An aspartate on one of the target's helices, with a lysine and tyrosines close by, is the landmark of this binding site. The target is a pilus assembly protein from Acidobacteriota, possibly a single domain of it, and the binder is a nanobody, numbered sequentially along its chain. Every structure and outcome here is a computed prediction, and none comes from an assay.

Target sequence: MEFLLSIMTVMFVLFWMWEGTMVVYTYSVLSDSAKEGVRYAMVHGPGNSNCSGPAPSTSSACPDPSADNVAAVVKDYAGYSFHNLSAMQVAVSYPDSTNAASNRVRVVVNYDFVPYIKLPWNPPHLKAVADGRVVN

Starting nanobody: QVQLQESGGGLVQPGGSLRLSCAASGSTSGISYMGWYRQAPGKQRELVAAIYGGYGKEYADSVKGRFTISRDNAKNTVYLQMNSLKPEDTAVYYCTALDPRYYPFYWGQGTQVTVSS

The predicted pose of the binder on its target:
């Protein structure tokens, strides 16, 4: 009896360590994905014919004014690690109102973590943020 | 460079099914993302389904459970199986692709899908 309880206790501890490791790994992927999206956005400002985001002038509007391409780059990077990207939400914003050079771009990635074992409480909600400035 | 050719669109009655295909040709070895957008008359284009990074999938809420995206990596072809079609699914369906190494996003010319009696 006591031997079985000791094994069950050890297995429970190992399970918690494994789940914690997977949460950290998942966050690392989200953070790297957000940075990749920022890298793309930094070089796709108004000087690029395939630019993304809100251009400073309506006469030179970008082909991708809502920055959907930036979000797709983020999800494409994460798609090598995650099989269900519907749980991943990507928000791209330009705090300075346009994608002009030296203006900021921000990528926020939200993800509803799906644990390997069902738990009686809600899974953790993960959020990663990356910032950069448009170069071109 | 990459060319995308859509096929499989057409007229179908409500409740029917269609299978769209999108074949990528040209310099396709680096393509990791492929997906489908649709644009109904007078509306903004919207994402329907996508495969990211070779196997990560996303569906729009309006098509979950009815549409299935799949990909043949050997042929660089993506398929969209559309079941239980509704009149609100009527739109031009565009294929899109990305090579992540700094290339522009590629778009097909579109294929019309019409769901009406």
């Amino acid at each position: 009896m006591e031997f079985l309880l000791s094994i069950m206790t050890v297995m429970f501890v190992l399970f918690w360590m494994w789940e914690g490791t997977m949460v950290v790994y998942t966050y690392s992927v989200l953070s790297d994905s957000a940075k990749e999206g920022v890298r793309y956005a930094m070089v796709h400002g108004p000087g690029n014919s395939n630019c993304s985001g809100p251009a400073p002038s309506t006469s030179s509007a970008c082909p991708d004014p809502s920055a959907d391409n930036v979000a797709a780059v983020v999800k494409d990077y994460a798609g090598y690690s995650f099989h269900n990207l519907s749980a991943m939400q990507v928000a791209v914003s330009y705090p300075d109102s346009t994608n002009a050079a030296s203006n900021r771009v921000r990528v926020v990635v939200n993800y509803d973590f799906v644990p390997y074992i069902k738990l009686p409480w809600n899974p953790p909600h993960l959020k990663a943020v990356a910032d950069g400035r448009v170069v071109n | 460079q990459v060319q995308l050719q859509e096929s499989g669109g057409g007229l179908v009655q409500p409740g029917g099914s269609l299978r769209l295909s999108c074949a990528a040709s040209g310099s396709t070895s680096g393509i990791s993302y492929m997906g489908w957008y649709r644009q109904a008359p007078g509306k903004q284009r919207e994402l329907v389904a996508a495969i990211y990074g070779g196997y990560g999938k996303e569906y729009a809420d309006s098509v979950k459970g009815r549409f299935t995206i799949s990909r043949d990596n050997a042929k660089n072809t993506v398929y969209l199986q559309m079941n239980s079609l509704k009149p609100e699914d009527t739109a031009v369906y565009y294929c899109t692709a990305l090579d992540p190494r700094y290339y522009p996003f590629y778009w097909g010319q579109g294929t019309q899908v019409t769901v009406s009696s």

The nanobody's CDR1 and CDR2 loops meet the target's Asp76, CDR2 continues toward the loop carrying His83 and Leu85, and CDR3 covers a patch around Tyr40 and Val73. Each round makes swaps in the working design, the best nanobody so far.

## Round 1: G56P

Is G56P, in CDR2, predicted to bind more tightly than the working design? No, less tightly.

The binder's Gly56 only grazes the target's Gly79, Phe82, His83 and Leu85. With proline, the model cannot place the nanobody reliably. Proline restricts a backbone that glycine leaves flexible, but the contacts do not explain the loss.

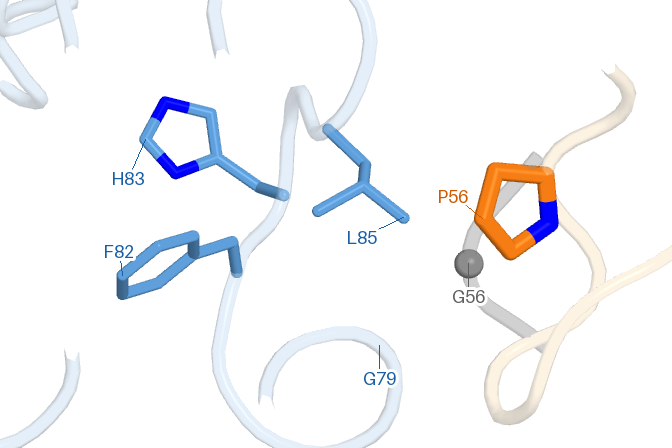
G56P beside the target's Gly79, Phe82, His83 and Leu85, with the old residue gray, the new one orange and the target's residues blue. The close-ups each come from a single predicted structure, whose polar contacts are dashed; the text follows the consensus of the predictions, so the two can differ.

## Round 2: F105S

Would F105S, in CDR3, be expected to bind less well than the working design? Yes, less well.

The binder's Phe105 rests against the target's Tyr40, Asn69, Ala72 and Val73. The serine variant has no dependable pose, probably because a small polar side chain cannot cover this largely nonpolar patch.

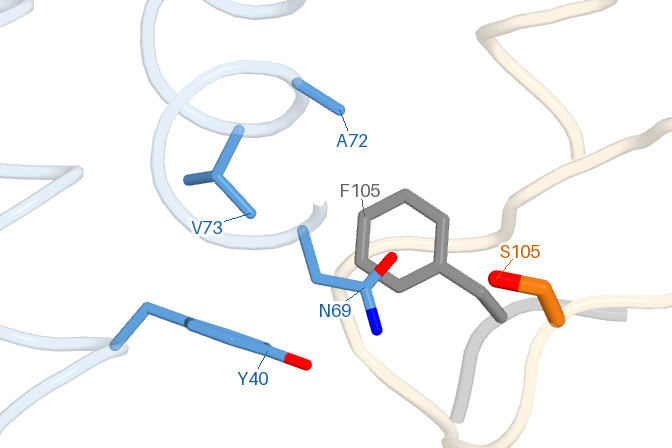
F105S with the target's Tyr40, Asn69, Ala72 and Val73.

## Round 3: Y33K+G53I

Which is predicted to bind more strongly, Y33K+G53I or the working design? The working design.

In CDR1, Tyr33 lies against the target's Asp76, and in CDR2, the backbone of Gly53 hydrogen bonds to the same residue. The variant's placement is uncertain. Lysine gives up a flat ring and isoleucine may crowd the backbone contact, but their effects cannot be separated.

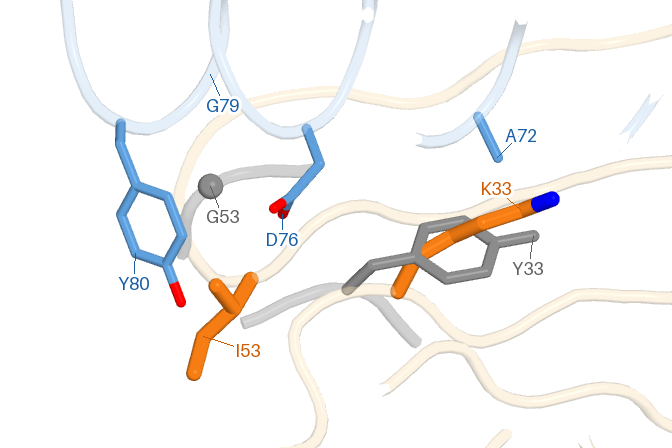
Y33K+G53I near the target's Ala72, Asp76, Gly79 and Tyr80.

## Round 4: F105L

Does F105L bind more tightly than the working design in the model? No, less tightly.

Leucine keeps the nonpolar character of the binder's Phe105, yet no reliable pose emerges. The target's patch of Tyr40, Asn69, Ala72 and Val73 seems to need the breadth of an aromatic ring as well.

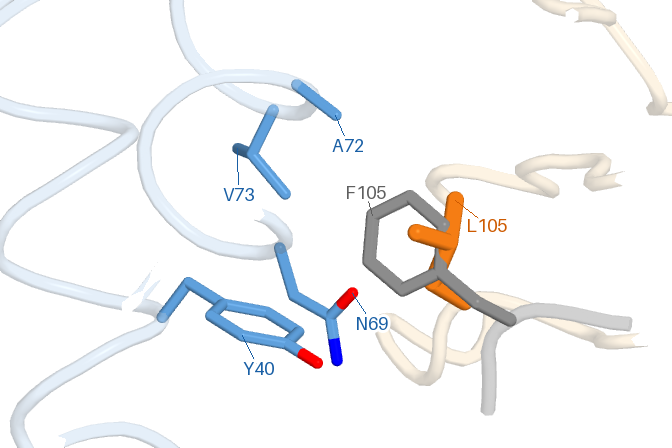
F105L with the target's Tyr40, Asn69, Ala72 and Val73.

## Round 5: Y52K+K57R

Would Y52K+K57R, both in CDR2, be predicted to bind less well? Yes, less well.

The binder's Tyr52 lies across the target's Lys75, Asp76 and Leu85, while its Lys57 forms backbone-to-backbone hydrogen bonds with His83 and Leu85. The variant finds no convincing position. Arginine could in principle keep those bonds, so suspicion falls on trading a ring for a positive charge near Lys75, though neither swap is tested alone.

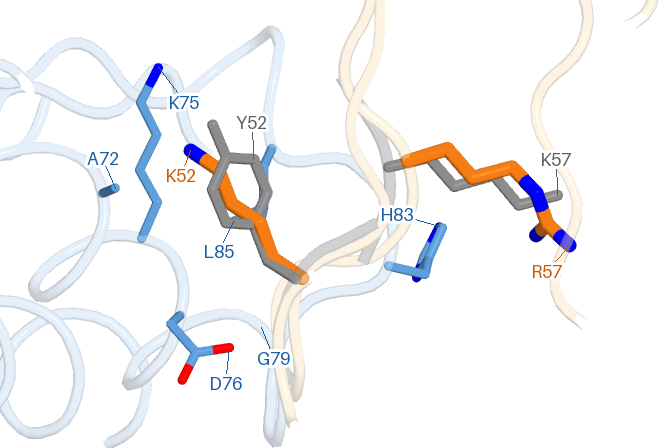
Y52K+K57R laid onto the earlier design's pose, near the target's Lys75, Asp76, His83 and Leu85.

## Round 6: Y55N

Between Y55N, in CDR2, and the working design, which has the stronger predicted binding? The working design.

The binder's Tyr55 leans on the rings of the target's Tyr80 and His83. With asparagine the pose is unresolved, perhaps because a short amide offers those rings too little surface.

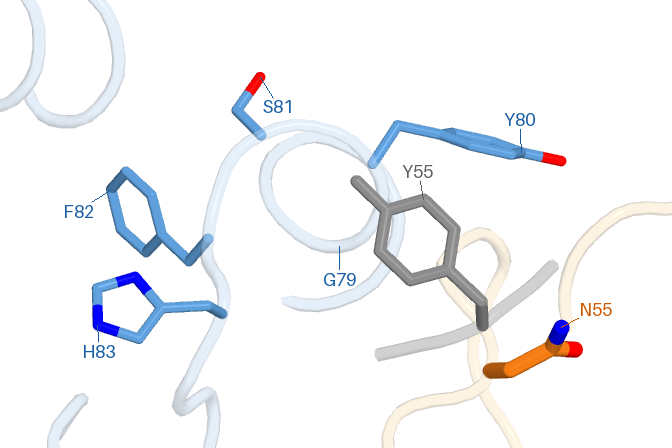
Y55N near the target's Tyr80, Phe82 and His83.

## Round 7: Y52W+L98M

Is Y52W+L98M expected to bind more tightly than the working design? No, less tightly.

The binder's Tyr52 contacts the target's Lys75, Asp76 and Leu85, and Leu98 in CDR3 touches Val73 and Asp76. The variant cannot be placed with confidence. Tryptophan may be too bulky, or flexible methionine may fit less snugly, and either could be responsible.

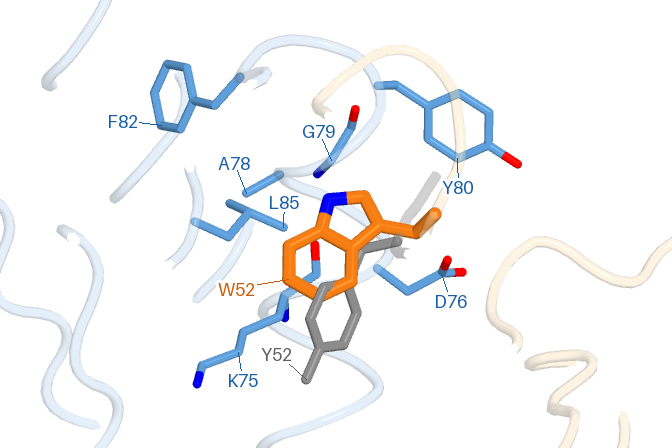
Y52W laid onto the earlier design's pose, near the target's Lys75, Asp76, Gly79 and Leu85.

## Round 8: G53E

Would G53E bind less well than the working design, as modelled? Yes, less well.

The binder's Gly53 brings its backbone close enough to hydrogen bond with the target's Asp76. Glutamate leaves no trustworthy pose. As with isoleucine, there may be little room for a side chain, and this one also puts a negative charge near another.

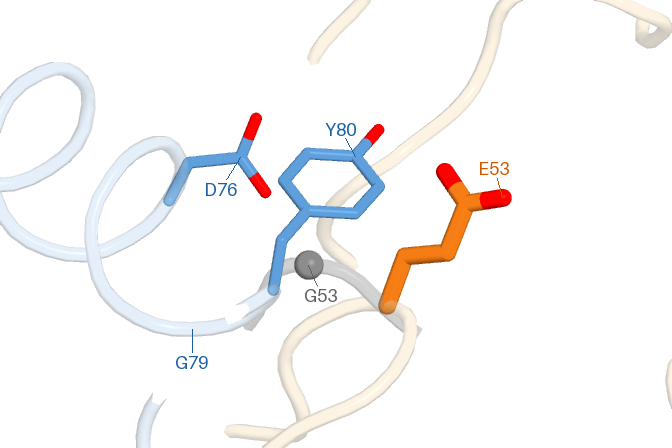
G53E laid onto the earlier design's pose, near the target's Asp76, Gly79 and Tyr80.

## Round 9: G56P+P100R

Which is predicted to bind more strongly, G56P+P100R or the working design? The variant appears stronger.

The binder's Pro56 settles against the target's Gly79 and Leu85, which glycine only brushed. In CDR3, Pro100 hardly reached the target's Asp76, whereas the longer Arg100 lies against Tyr80. Since G56P alone loses, P100R makes the difference in this background, though it may depend on Pro56. Both swaps enter the working design.

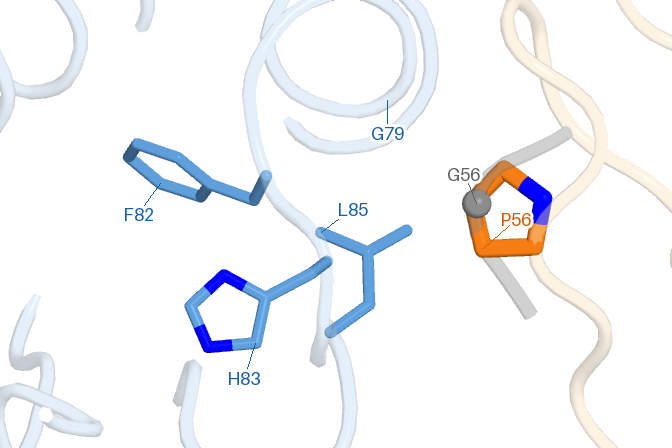
G56P with the target's Gly79, Phe82, His83 and Leu85.

## Round 10: F105E

Is F105E predicted to bind more tightly than the new working design? No, far less tightly.

The ring that covers the target's Tyr40, Asn69, Ala72 and Val73 gives way to a carboxylate, and the model loses any firm pose. Burying a charge on this patch probably adds to the cost of removing the ring.

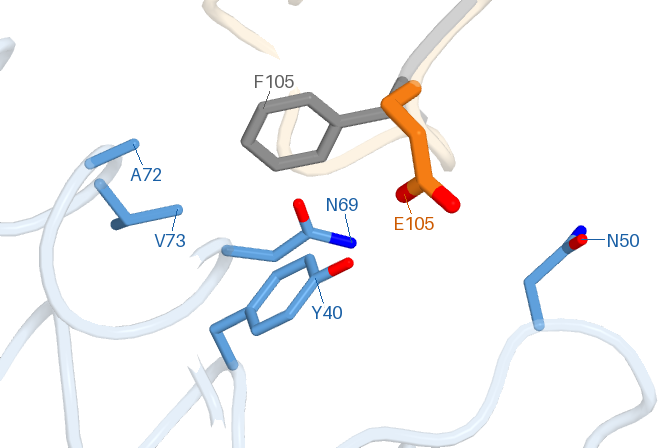
F105E laid onto the earlier design's pose, near the target's Tyr40, Asn69, Ala72 and Val73.

## Round 11: P104R

Would P104R, in CDR3, be expected to bind less well? No, it is predicted to bind far better.

In the working design, Pro104 has no consistent contact with the target, and Arg104 only skims the target's Asn50. The binder's Tyr33 also gains contact with the target's Ala72. These small changes do not explain so large a gain, although removing proline may let CDR3 settle differently. P104R is carried forward.

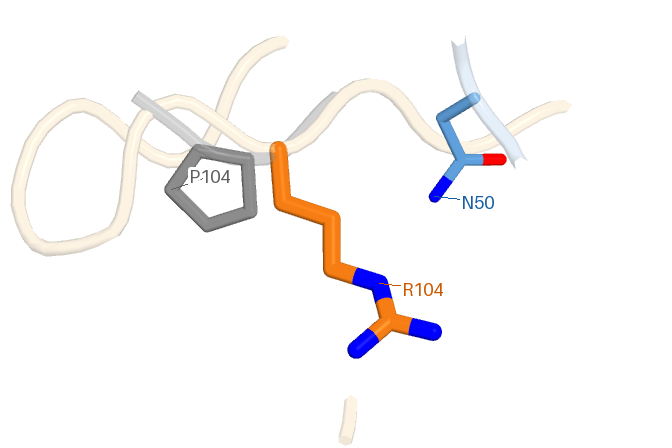
P104R beside the target's Asn50.

## Round 12: S32R

How does S32R, in CDR1, rank against the working design? The working design is predicted to bind far more strongly.

The binder's Ser32 hydrogen bonds to the target's Asp76. Arginine might seem a natural partner for that acid, but it lies against the target's Tyr80 instead. The binder's Leu98 gains contact with Val73, yet its Tyr33 and Gly53 lose their backbone hydrogen bonds to Asp76, and Gly53 also loses its bond to the backbone of Tyr80. The long side chain appears to disrupt a close-fitting network.

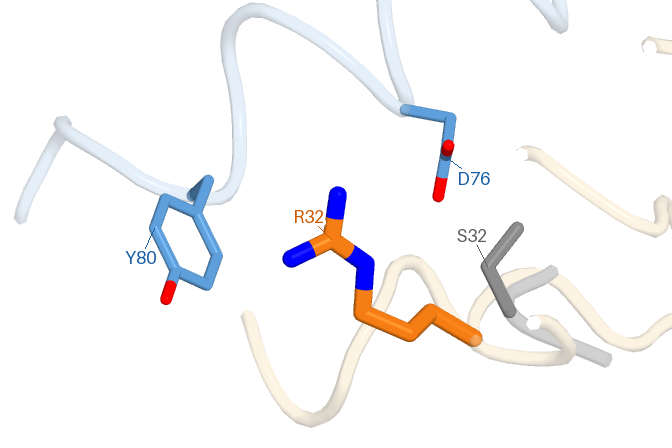
S32R with the target's Asp76 and Tyr80.

## Round 13: P56D

Does P56D bind more tightly than the working design in the model? No, far less tightly.

The binder's Pro56 now nestles against the target's Gly79, His83 and Leu85. Aspartate keeps only the Leu85 contact, adding a hydrogen bond to that residue's backbone. Backbone hydrogen bonds disappear between the binder's Tyr33 and the target's Asp76, and between the binder's Gly53 and the target's Tyr80. The new bond apparently cannot repay these losses.

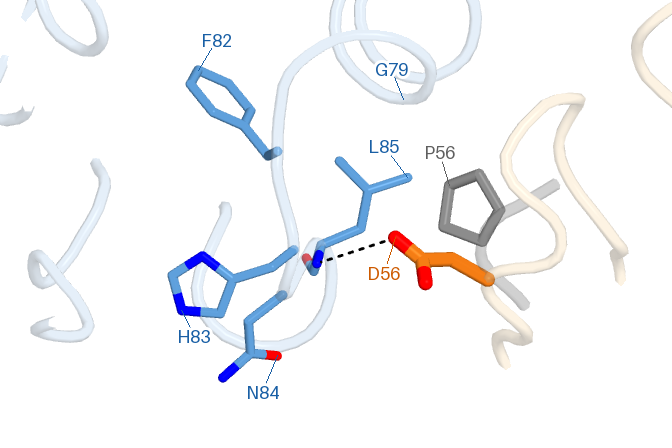
P56D with the target's Gly79, His83, Asn84 and Leu85.

## Round 14: Y52F

Would Y52F be predicted to bind less well than the working design? Yes, less well.

Phenylalanine touches the same target residues as tyrosine: Lys75, Asp76 and Leu85. The contacts therefore leave the loss unexplained. Only the hydroxyl is missing, which suggests that it suits these partly charged surroundings or helps support the binder's loop.

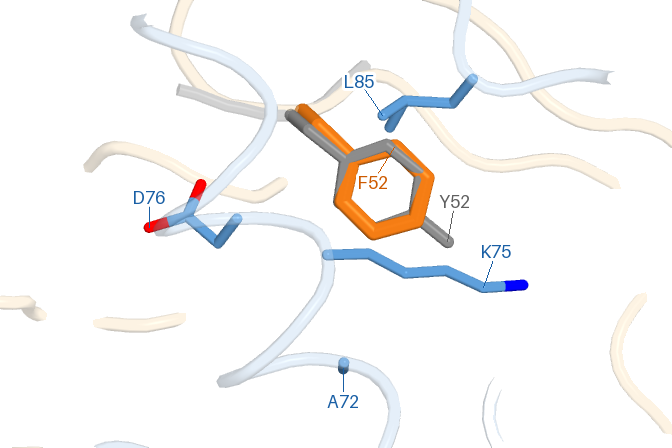
Y52F with the target's Ala72, Lys75, Asp76 and Leu85.

## Round 15: L98F

Which has the stronger predicted binding, L98F or the working design? The variant appears stronger.

The binder's Leu98 rests on the target's Asp76, while Phe98 meets Tyr40 and Val73, more natural partners for a nonpolar ring. The binder's Tyr103 shifts too, leaving the target's Glu36 and Val73 to lie against Val43. It hydrogen bonds to the backbone of Tyr40 and, through its own backbone, to His44. The gain plausibly reflects both the ring's fit and this rearrangement. L98F joins the working design.

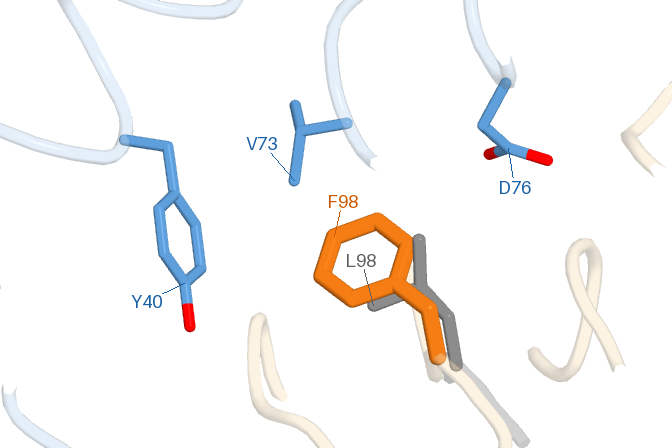
L98F with the target's Tyr40, Val73 and Asp76.

## Round 16: P56N

Is P56N expected to bind more tightly than the working design? No, less tightly.

Asparagine keeps proline's contact with the target's Leu85 but gives up Gly79 and His83. The binder's Tyr33 and Gly53 lose the same backbone hydrogen bonds as with aspartate, so charge alone is unlikely to be the problem. In this background, proline seems to hold CDR2 in a useful shape, even though it does not help the starting nanobody by itself.

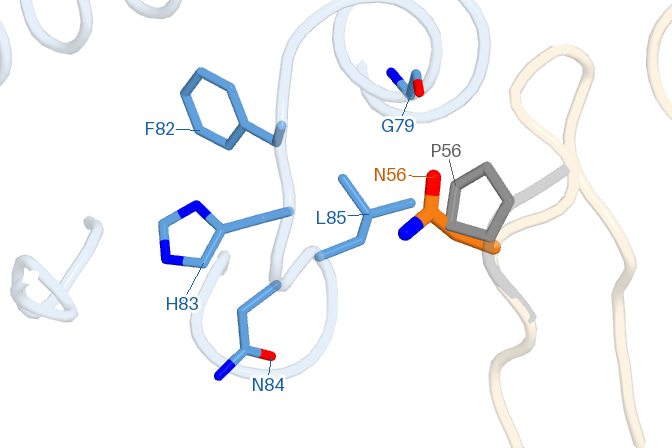
P56N with the target's Gly79, His83, Asn84 and Leu85.

## Round 17: R100L+Y103F

Would R100L+Y103F, both in CDR3, be predicted to bind less well? No, about as well.

The binder's Arg100 by now forms a salt bridge with the target's Asp76, whereas leucine only brushes Asp76 and Tyr80. Phe103 lacks tyrosine's hydrogen bond to the backbone of the target's Tyr40 and trades packing on His44 for Arg39. It still touches Tyr40 and Val43 and keeps its backbone bond to His44. The binder's Phe105 loses a backbone hydrogen bond to the target's Asn50.

The lost polar contacts seem dispensable here, although one swap could be offsetting the other. The working design stays unchanged.

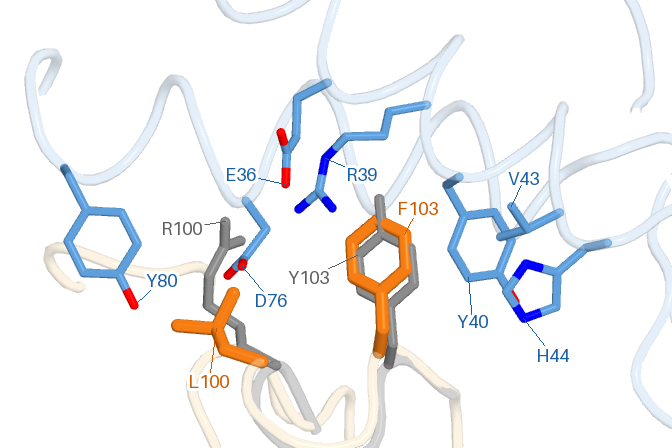
R100L+Y103F near the target's Arg39, Tyr40, Val43, His44, Asp76 and Tyr80.

## Round 18: F105P

How does F105P rank against the working design? The working design is predicted to bind far more strongly.

The binder's Phe105 covers the target's Tyr40, Asn69, Ala72 and Val73, and its backbone hydrogen bonds to Asn50. The proline variant has no credible pose. Proline lacks both the aromatic surface and a backbone NH, and it may also distort the loop.

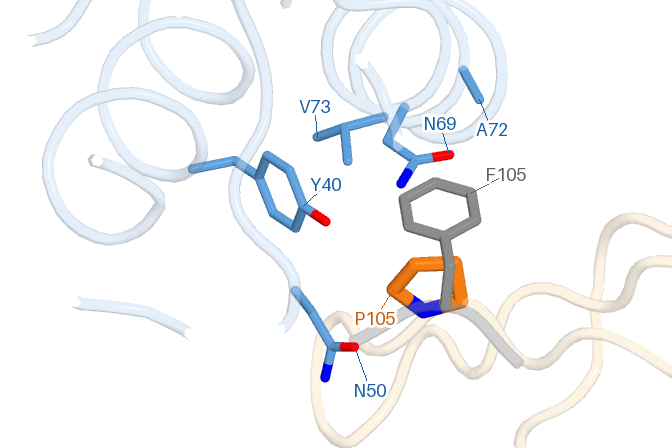
F105P with the target's Tyr40, Asn50, Asn69, Ala72 and Val73.

## What the target wants

The best design overall carries G56P+L98F+P100R+P104R. It is predicted to bind far better than the starting nanobody, with moderate confidence in the modelled interface.

Final nanobody: QVQLQESGGGLVQPGGSLRLSCAASGSTSGISYMGWYRQAPGKQRELVAAIYGGYPKEYADSVKGRFTISRDNAKNTVYLQMNSLKPEDTAVYYCTAFDRRYYRFYWGQGTQVTVSS

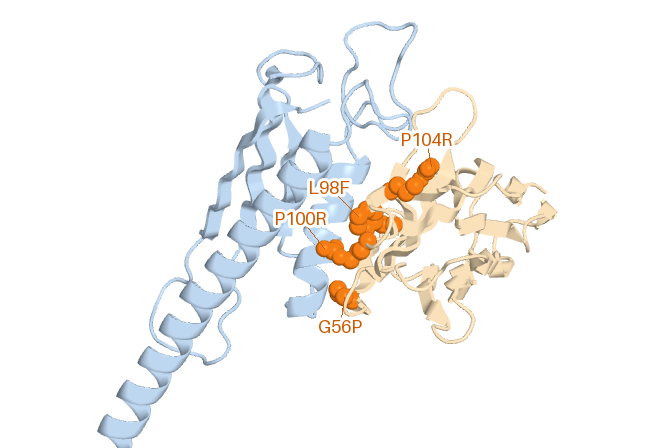
The final complex, with the target pale blue, the binder pale orange and the side chains that differ from the start as orange spheres.

Around the target's Asp76, the predictions favor a close hydrogen-bond network from the binder's Ser32 and the backbones of Tyr33 and Gly53, which argues for small residues at 32 and 53. Along the neighboring loop, they favor tyrosine at binder position 52 and, alongside the other retained swaps, proline at 56. Tyr55 is preferred to asparagine in the starting design. Salt bridges from the binder's Glu58 to the target's Lys75, and from framework Arg45 to the target's Asp64, are present but untested.

On the target's Tyr40 and Val73, the predictions favor phenylalanine at binder positions 98 and 105, with the ring of Tyr103 reaching Val43. They prefer arginine to proline at 100 and 104, without showing that the charge is what matters.

They weigh against replacing Phe105 with a smaller or charged residue, adding bulk at 32 or 53, and putting aspartate or asparagine at 56. A new contact seems a poor trade when it costs the backbone hydrogen bonds to the target's Asp76 and Tyr80.